Interviewer: The site is a long stretch of helical surface where greasy side chains lie among charged and polar ones. How does a small binder cover the first kind while accommodating the second? The target is a four helix bundle protein from the Microgenomates group, possibly just one domain of it.

Target sequence: MEKYDLTDQLSRSCKAIPRLIAEGYAKRHQKFGFQKYLDDALAESNETIVSLEQTKDIYGSFIDKNLCEELVKKYDILSKQIYTLRMAWRNFNV

Starting minibinder: MMGLEEITTPEDIVEYVDELADEADVLAEALIAFINSIELALPDPSDETVEEAREYARYARRLLNR

Computed backbone of the complex, before any changes:
């Protein structure tokens, strides 16, 4: 049902982020290789945040809301860190 | 982690990538533990199942505060 769709989305999106970063770096010599993977990792991190907020809204009384909010904060920081690497990579490869 | 202005060499990129990938891995593990805590708590839980769900939540917190 809807709960399984949301938790499946969370699991998929959070696992994608480290894979995209590592694979992107491995392919950094290909034209636009790392750039594309970092853009995708950022999108997955932001999607994870959205799904966590939805989880809080749907399951609030059944879950540890403080843990959910802490995860949101950590993923917000991660998004900023991915963006920093994205900008550094662009500047470095000019 | 380094700020944008601190990333000036190829070695800085390598260090940042390693730290970022590791942080992303740890966050994913914490999130999966959080998911397990939710899934165990939802359908008609016994006291034993509730305690198991809480153990997953505690594990997730340990990962976030490492």
């Amino acid at each position: 049902m809807e709960k399984y769709d949301l938790t499946d989305q969370l699991s998929r999106s959070c696992k994608a982020i480290p894979r995209l970063i590592a694979e992107g770096y491995a392919k950094r010599h290909q034209k636009f290789g790392f750039q594309k993977y970092l853009d995708d990792a950022l999108a997955e991190s932001n999607e994870t945040i959205v799904s966590l907020e939805q989880t809080k809204d749907i399951y609030g009384s059944f879950i540890d809301k403080n843990l959910c909010e802490e995860l949101v904060k950590k993923y917000d920081i991660l998004s900023k860190q991915i963006y920093t690497l994205r900008m550094a990579w662009r500047n470095f490869n000019v | 982690m380094m700020g944008l202005e601190e990333i000036t060499t190829p070695e800085d990129i390598v260090e940042y990538v390693d730290e970022l990938a590791d942080e992303a891995d740890v966050l994913a593990e914490a999130l999966i533990a959080f998911i397990n805590s939710i899934e165990l708590a939802l359908p008609d839980p016994s006291d034993e199942t509730v305690e198991e769900a809480r153990e997953y939540a505690r594990y997730a917190r340990r990962l976030l505060n490492r």

Designer: It lays its long first helix along that surface, with a leading loop and second helix adding contacts. All structures and outcomes here are computed by prediction, not measured. Each step mutates the binder's current lead, the best design so far.

Interviewer: Can I order leucine 31 to phenylalanine, leucine 42 to serine and alanine 57 to proline without losing binding?

Designer: Yes, predicted binding holds steady, so the start remains the lead. Phe31 trades the target's Leu71 for Ser11 and Thr48. Ser42 gives up leucine's contacts with target Lys3, Tyr59 and Phe62, and Pro57 only grazes the surface. Gains and losses may cancel.

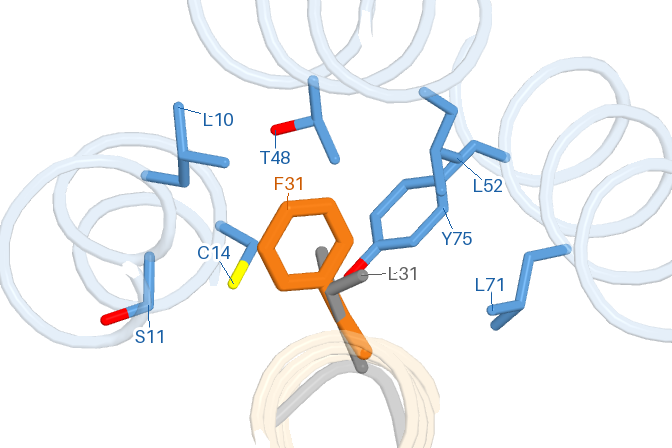
Leucine 31 to phenylalanine near target Leu10, Cys14, Leu52 and Tyr75, with the old side chain gray, the new one orange and target residues blue. These views use one predicted model apiece and draw its polar contacts as dashes; a bond that most other predictions lack is treated as absent in the text.

Interviewer: Consider tyrosine 16 to arginine with alanine 24 to serine. Does that raise, lower or preserve binding?

Designer: It lowers predicted binding. Tyr16 hydrogen-bonds to the backbone of target Gln81 and lies against Gln81, Thr84 and Leu85; arginine keeps only Leu85, and the binder's leading loop loses contacts too. Ser24 adds target Ile17 but brings a hydroxyl beside nonpolar Pro18 and Leu78. Either mutation could be costly.

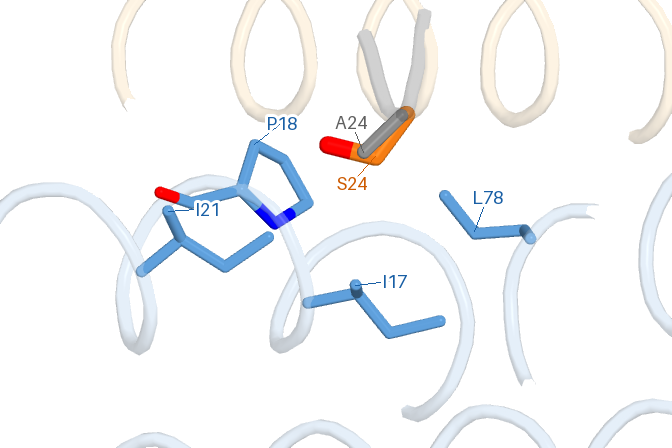
Alanine 24 to serine, with target Ile17, Pro18, Ile21 and Leu78.

Interviewer: What do leucine 20 to arginine, glutamate 39 to leucine and leucine 64 to glutamine do?

Designer: They sharply weaken predicted binding, leaving no reliable placement for the binder. In the lead, Leu20 nestles among target Ile21, Gln81, Ile82 and Leu85, where burying a charge is probably expensive. But Glu39's hydrogen bond to target Thr7 and Leu64's packing against target Leu71 are also at stake.

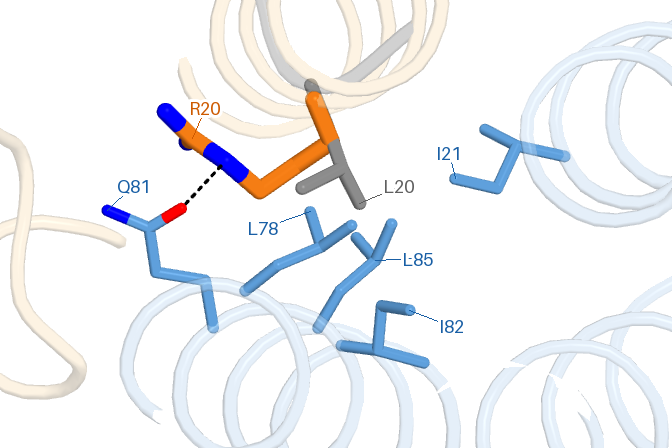
Leucine 20 to arginine, with target Ile21, Leu78, Gln81, Ile82 and Leu85.

Interviewer: Can I safely order threonine 9 to asparagine, valine 14 to asparagine and leucine 64 to methionine?

Designer: Yes, modelled binding stays level, and the lead stands. Met64, similarly greasy, keeps leucine's contacts with target Glu70, Leu71 and Lys74. Asn9 still just brushes target Phe92, while Asn14 gains a hydrogen bond to target Tyr25 without evident benefit.

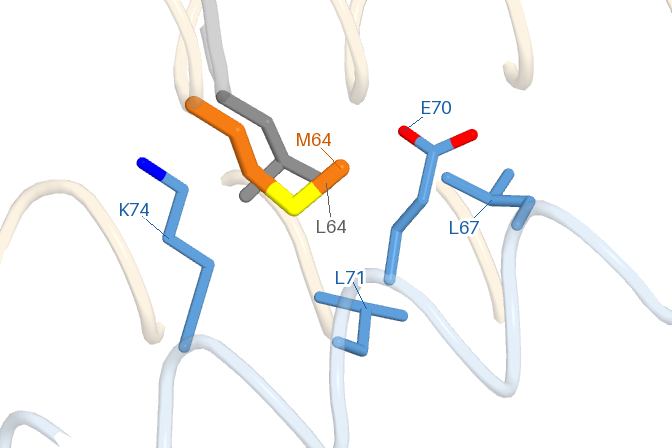
Leucine 64 to methionine, with target Leu67, Glu70, Leu71 and Lys74.

Interviewer: Consider glutamate 39 to arginine with arginine 61 to glutamine. Which way does binding go?

Designer: The prediction rises, and both mutations enter the lead. Arg39 still hydrogen-bonds to target Thr7 and adds a salt bridge with Asp8, an acid that glutamate might repel. Gln61 exchanges a salt bridge to target Asp64 and packing against Leu67 for a hydrogen bond to Glu70. The charge reversal is a plausible cause, though it isn't isolated.

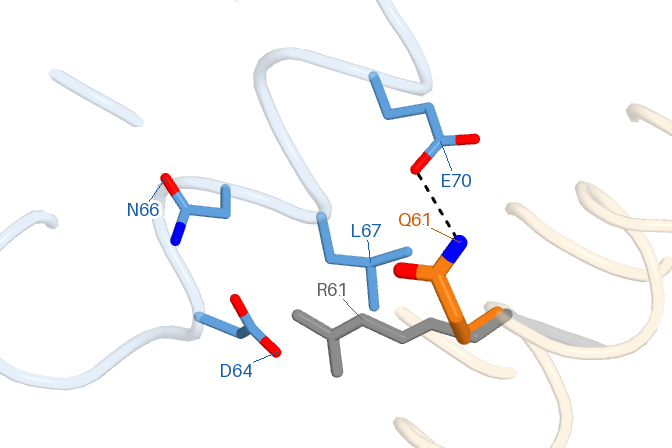
Arginine 61 to glutamine, with target Asp64, Asn66, Leu67 and Glu70.

Interviewer: What do leucine 20 to glutamine and alanine 60 to leucine do?

Designer: They greatly weaken predicted binding. Gln20 keeps target Ile21 and Gln81 but loses Ile82 and Leu85. Leu60 reaches beyond target Leu67 to Leu71, while binder Leu31 and Phe34 each lose one of those leucines, suggesting crowding. Still, both polar replacements at position 20 accompany large drops, so that pocket probably wants hydrocarbon.

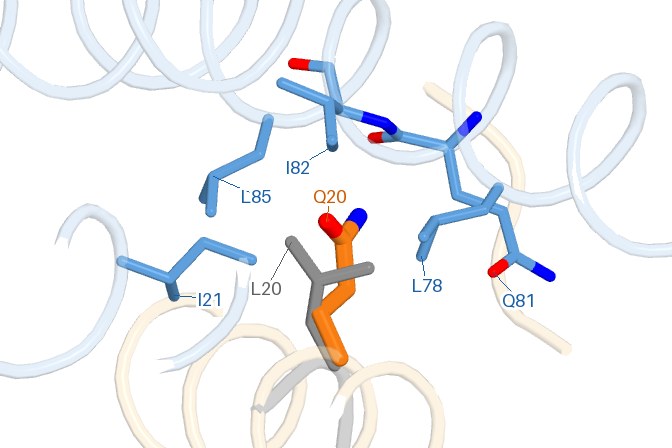
Leucine 20 to glutamine, with target Ile21, Leu78, Gln81, Ile82 and Leu85.

Interviewer: Can I order alanine 21 to leucine, alanine 28 to methionine and glutamine 61 to tyrosine without worry?

Designer: Yes, binding is expected to improve, and all three join the lead. Where alanine hardly reaches, Leu21 covers target Pro18, Ile21 and Ala22. Met28 extends from target Cys14 to Lys15. Tyr61 drops the bond to target Glu70, but lies against Asp64 and Leu67 and hydrogen-bonds to Asp64, Asn66 and Leu67's backbone. Its ring and hydroxyl seem suited to that mixed patch, though any of the three may be responsible.

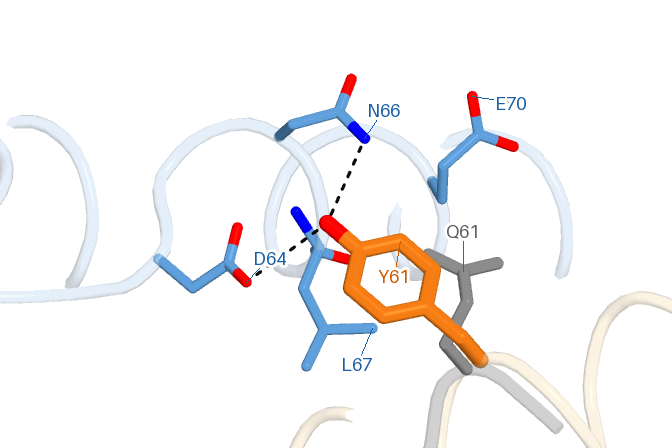
Glutamine 61 to tyrosine, with target Asp64, Asn66, Leu67 and Glu70.

Interviewer: Consider valine 17 to threonine, glutamate 51 to alanine and asparagine 65 to arginine. Up, down or level?

Designer: Level in the prediction, so none is kept. Thr17 retains target Tyr25 but loses Phe34 and Leu85. Arg65 gains a salt bridge to target Glu70, which might compensate, and position 51 makes no lasting contact either way.

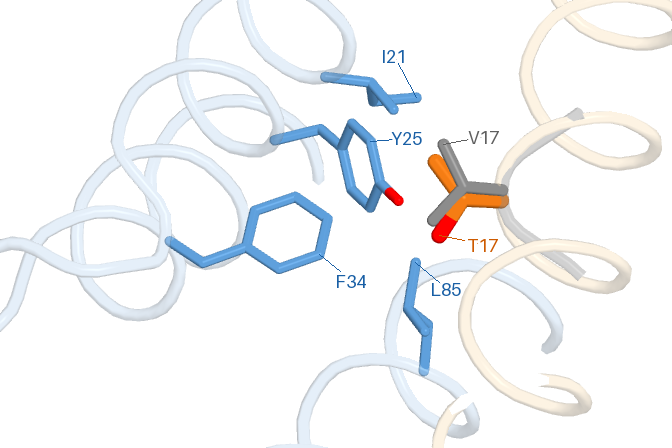
Valine 17 to threonine, with target Ile21, Tyr25, Phe34 and Leu85.

Interviewer: What do alanine 41 to serine, valine 50 to arginine and alanine 57 to arginine do?

Designer: They weaken modelled binding, and the contacts don't explain it well. Ser41 skims target Phe62, Arg50 stays off the interface, and Arg57 packs more closely than alanine against target Asp64 and Leu67. The binder's own fold might be disturbed.

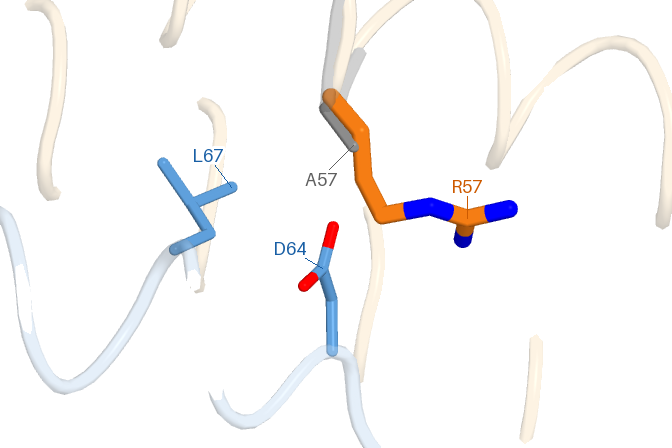
Alanine 57 to arginine, with target Asp64 and Leu67.

Interviewer: Can I order methionine 1 to glutamate, isoleucine 13 to leucine and aspartate 25 to asparagine without losing binding?

Designer: No, predicted binding drops. Ile13 touches target Leu85, Trp89 and Phe92, whereas leucine keeps only Trp89, so branching may matter here. Glu1 also loses methionine's contact with target Gln81. Asn25 sits closer to target Pro18, apparently without making up the difference.

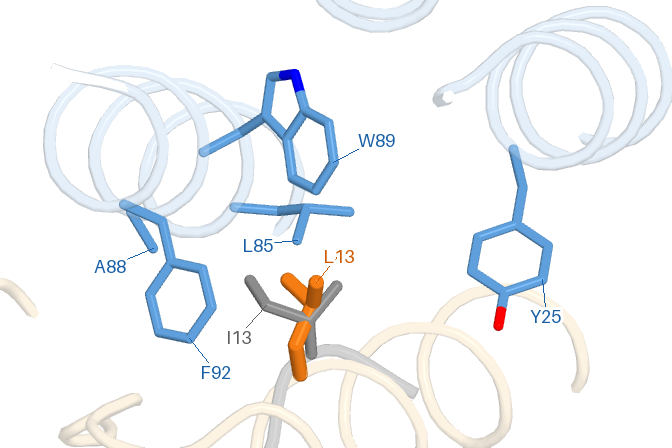
Isoleucine 13 to leucine, with target Tyr25, Leu85, Ala88, Trp89 and Phe92.

Interviewer: Consider isoleucine 7 to phenylalanine, valine 14 to phenylalanine and isoleucine 38 to glutamate. How does binding respond?

Designer: The prediction falls. Phe7 keeps target Ala88 and Phe14 leans on target Tyr25. Glu38 keeps target Ile63, loses Thr7, and gains a salt bridge to Lys3 plus hydrogen bonds. Meanwhile binder Phe34 loses target Leu52 and Ile63, and binder Leu42 loses target Phe62. The polar gains may not repay that lost packing.

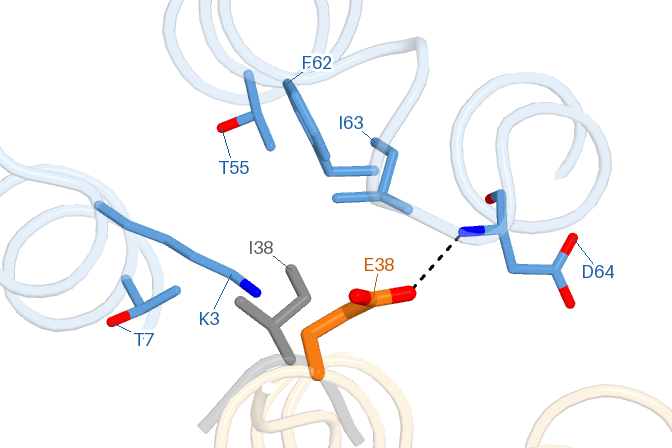
Isoleucine 38 to glutamate, with target Lys3, Thr7, Phe62, Ile63 and Asp64.

Interviewer: What do isoleucine 7 to leucine, leucine 31 to serine and arginine 54 to alanine do?

Designer: Nothing notable; computed binding holds, as does the lead. Ser31 sheds target Leu10 and Leu71 but keeps Cys14 and hydrogen-bonds to Tyr75, so this seemingly central position looks forgiving. Leu7 still touches target Ala88, and position 54 stays clear of the interface.

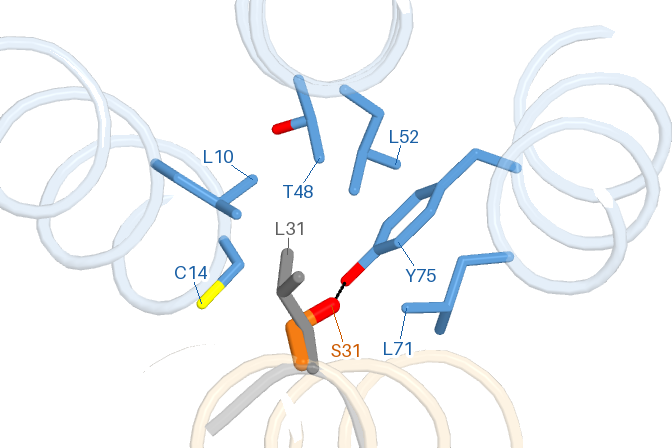
Leucine 31 to serine, with target Leu10, Cys14, Leu71 and Tyr75.

Interviewer: Can I safely order leucine 4 to phenylalanine, leucine 21 to lysine and isoleucine 38 to leucine?

Designer: No, expected binding falls steeply. Phe4 leaves target Met87 and Ala88 for Gln81. Lys21 keeps only target Ala22, abandoning Pro18 and Ile21. Leu38 retains isoleucine's partners and adds target Tyr59, so I suspect the two lost nonpolar patches more.

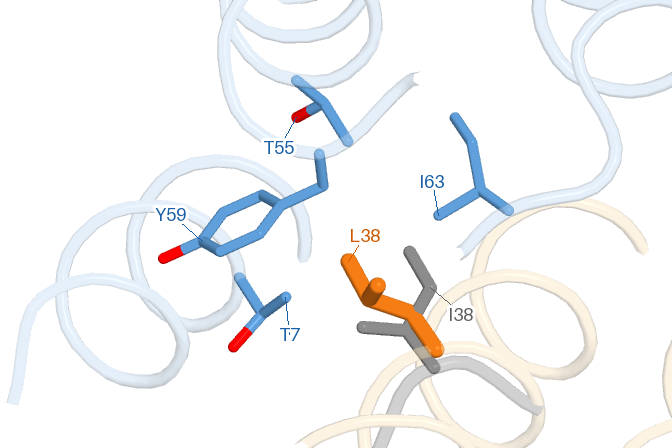
Isoleucine 38 to leucine, with target Thr7, Thr55, Tyr59 and Ile63.

Interviewer: Consider valine 14 to arginine with alanine 41 to serine. Is binding raised, lowered or preserved?

Designer: Lowered, by prediction. Arg14 rests on target Tyr25, which valine scarcely touches, and Ser41 grazes target Phe62, neither an obvious penalty. Ser41 appears in two losing steps, perhaps because serine favors helices less than alanine does, but Arg14 could also be responsible.

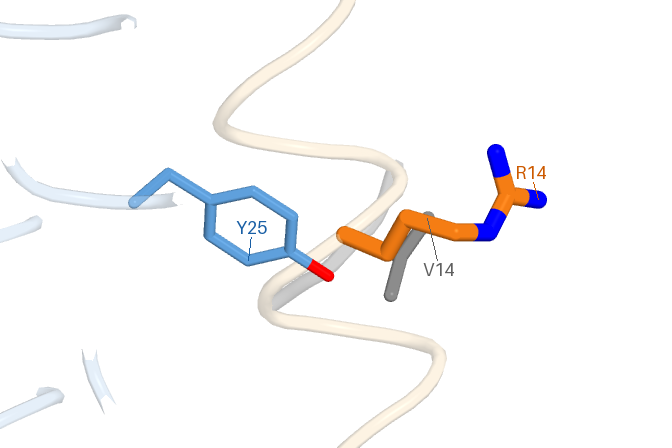
Valine 14 to arginine, with target Tyr25.

Interviewer: What do alanine 57 to arginine and arginine 58 to alanine do?

Designer: Little; predicted binding is about the same, so neither is adopted. Arg57 gains packing against target Leu67 and a salt bridge with Asp64, while position 58 has no steady contact. This suggests the earlier drop with Arg57 comes from its companion mutations.

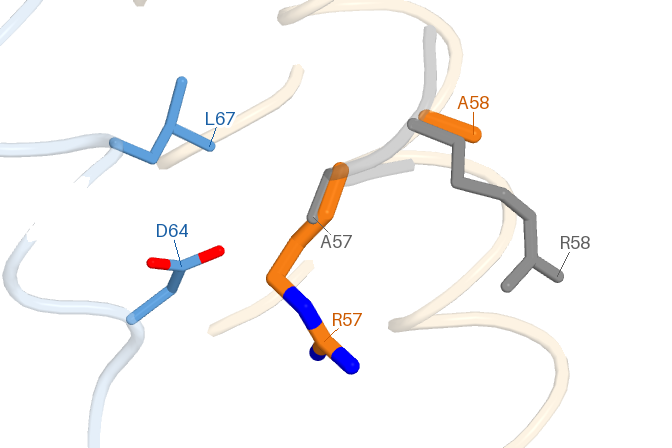
Alanine 57 to arginine and arginine 58 to alanine, with target Asp64 and Leu67.

Interviewer: Can I order valine 17 to threonine with leucine 31 to alanine without losing binding?

Designer: Yes, modelled binding holds steady, and the lead stays. Thr17 again keeps only target Tyr25, and Ala31 only target Cys14. Binder Ile32 and Phe34 pick up target Lys15 and Thr55 respectively, so neighbors may take up the slack.

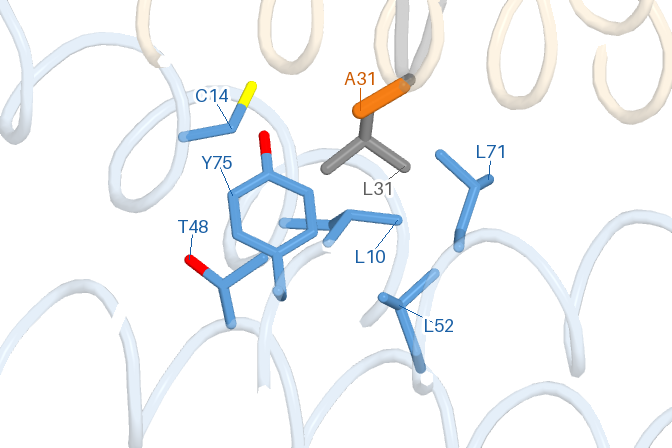
Leucine 31 to alanine, with target Leu10, Cys14, Leu71 and Tyr75.

Interviewer: Which design comes out best?

Designer: The lead from step seven, with Leu21, Met28, Arg39 and Tyr61. Its interface is confidently modelled and its predicted binding far exceeds the start's.

Final sequence: MMGLEEITTPEDIVEYVDELLDEADVLMEALIAFINSIRLALPDPSDETVEEAREYARYAYRLLNR

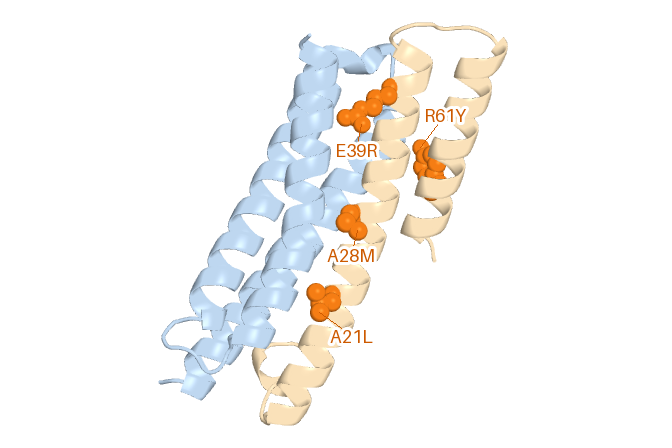
The final complex, target pale blue and binder pale orange, with side chains that differ from the start as orange spheres.

Interviewer: So what does this target want from a binder?

Designer: The predictions favor a nonpolar stripe along the binder, though grouped mutations leave individual credit uncertain. Keep Leu20 in the target's Ile21, Ile82 and Leu85 pocket, Leu21 over target Pro18, Ile13 against target Trp89 and Phe92, and aromatic Tyr16 beside target Gln81. Binder Leu4, Met28 and Ile38 extend the stripe, as do Leu27, Phe34 and Ile35, which are never varied. At the polar edges, they favor a positive charge at binder position 39 facing target Asp8, and tyrosine at 61 by target Asp64 and Leu67.

Binder position 31 tolerates large or small side chains, 17 accepts threonine, and 64 accepts methionine. Avoid polar or charged residues at 20, 21 and 38, be wary of serine at 41, and don't count on an extra salt bridge alone to improve predicted binding.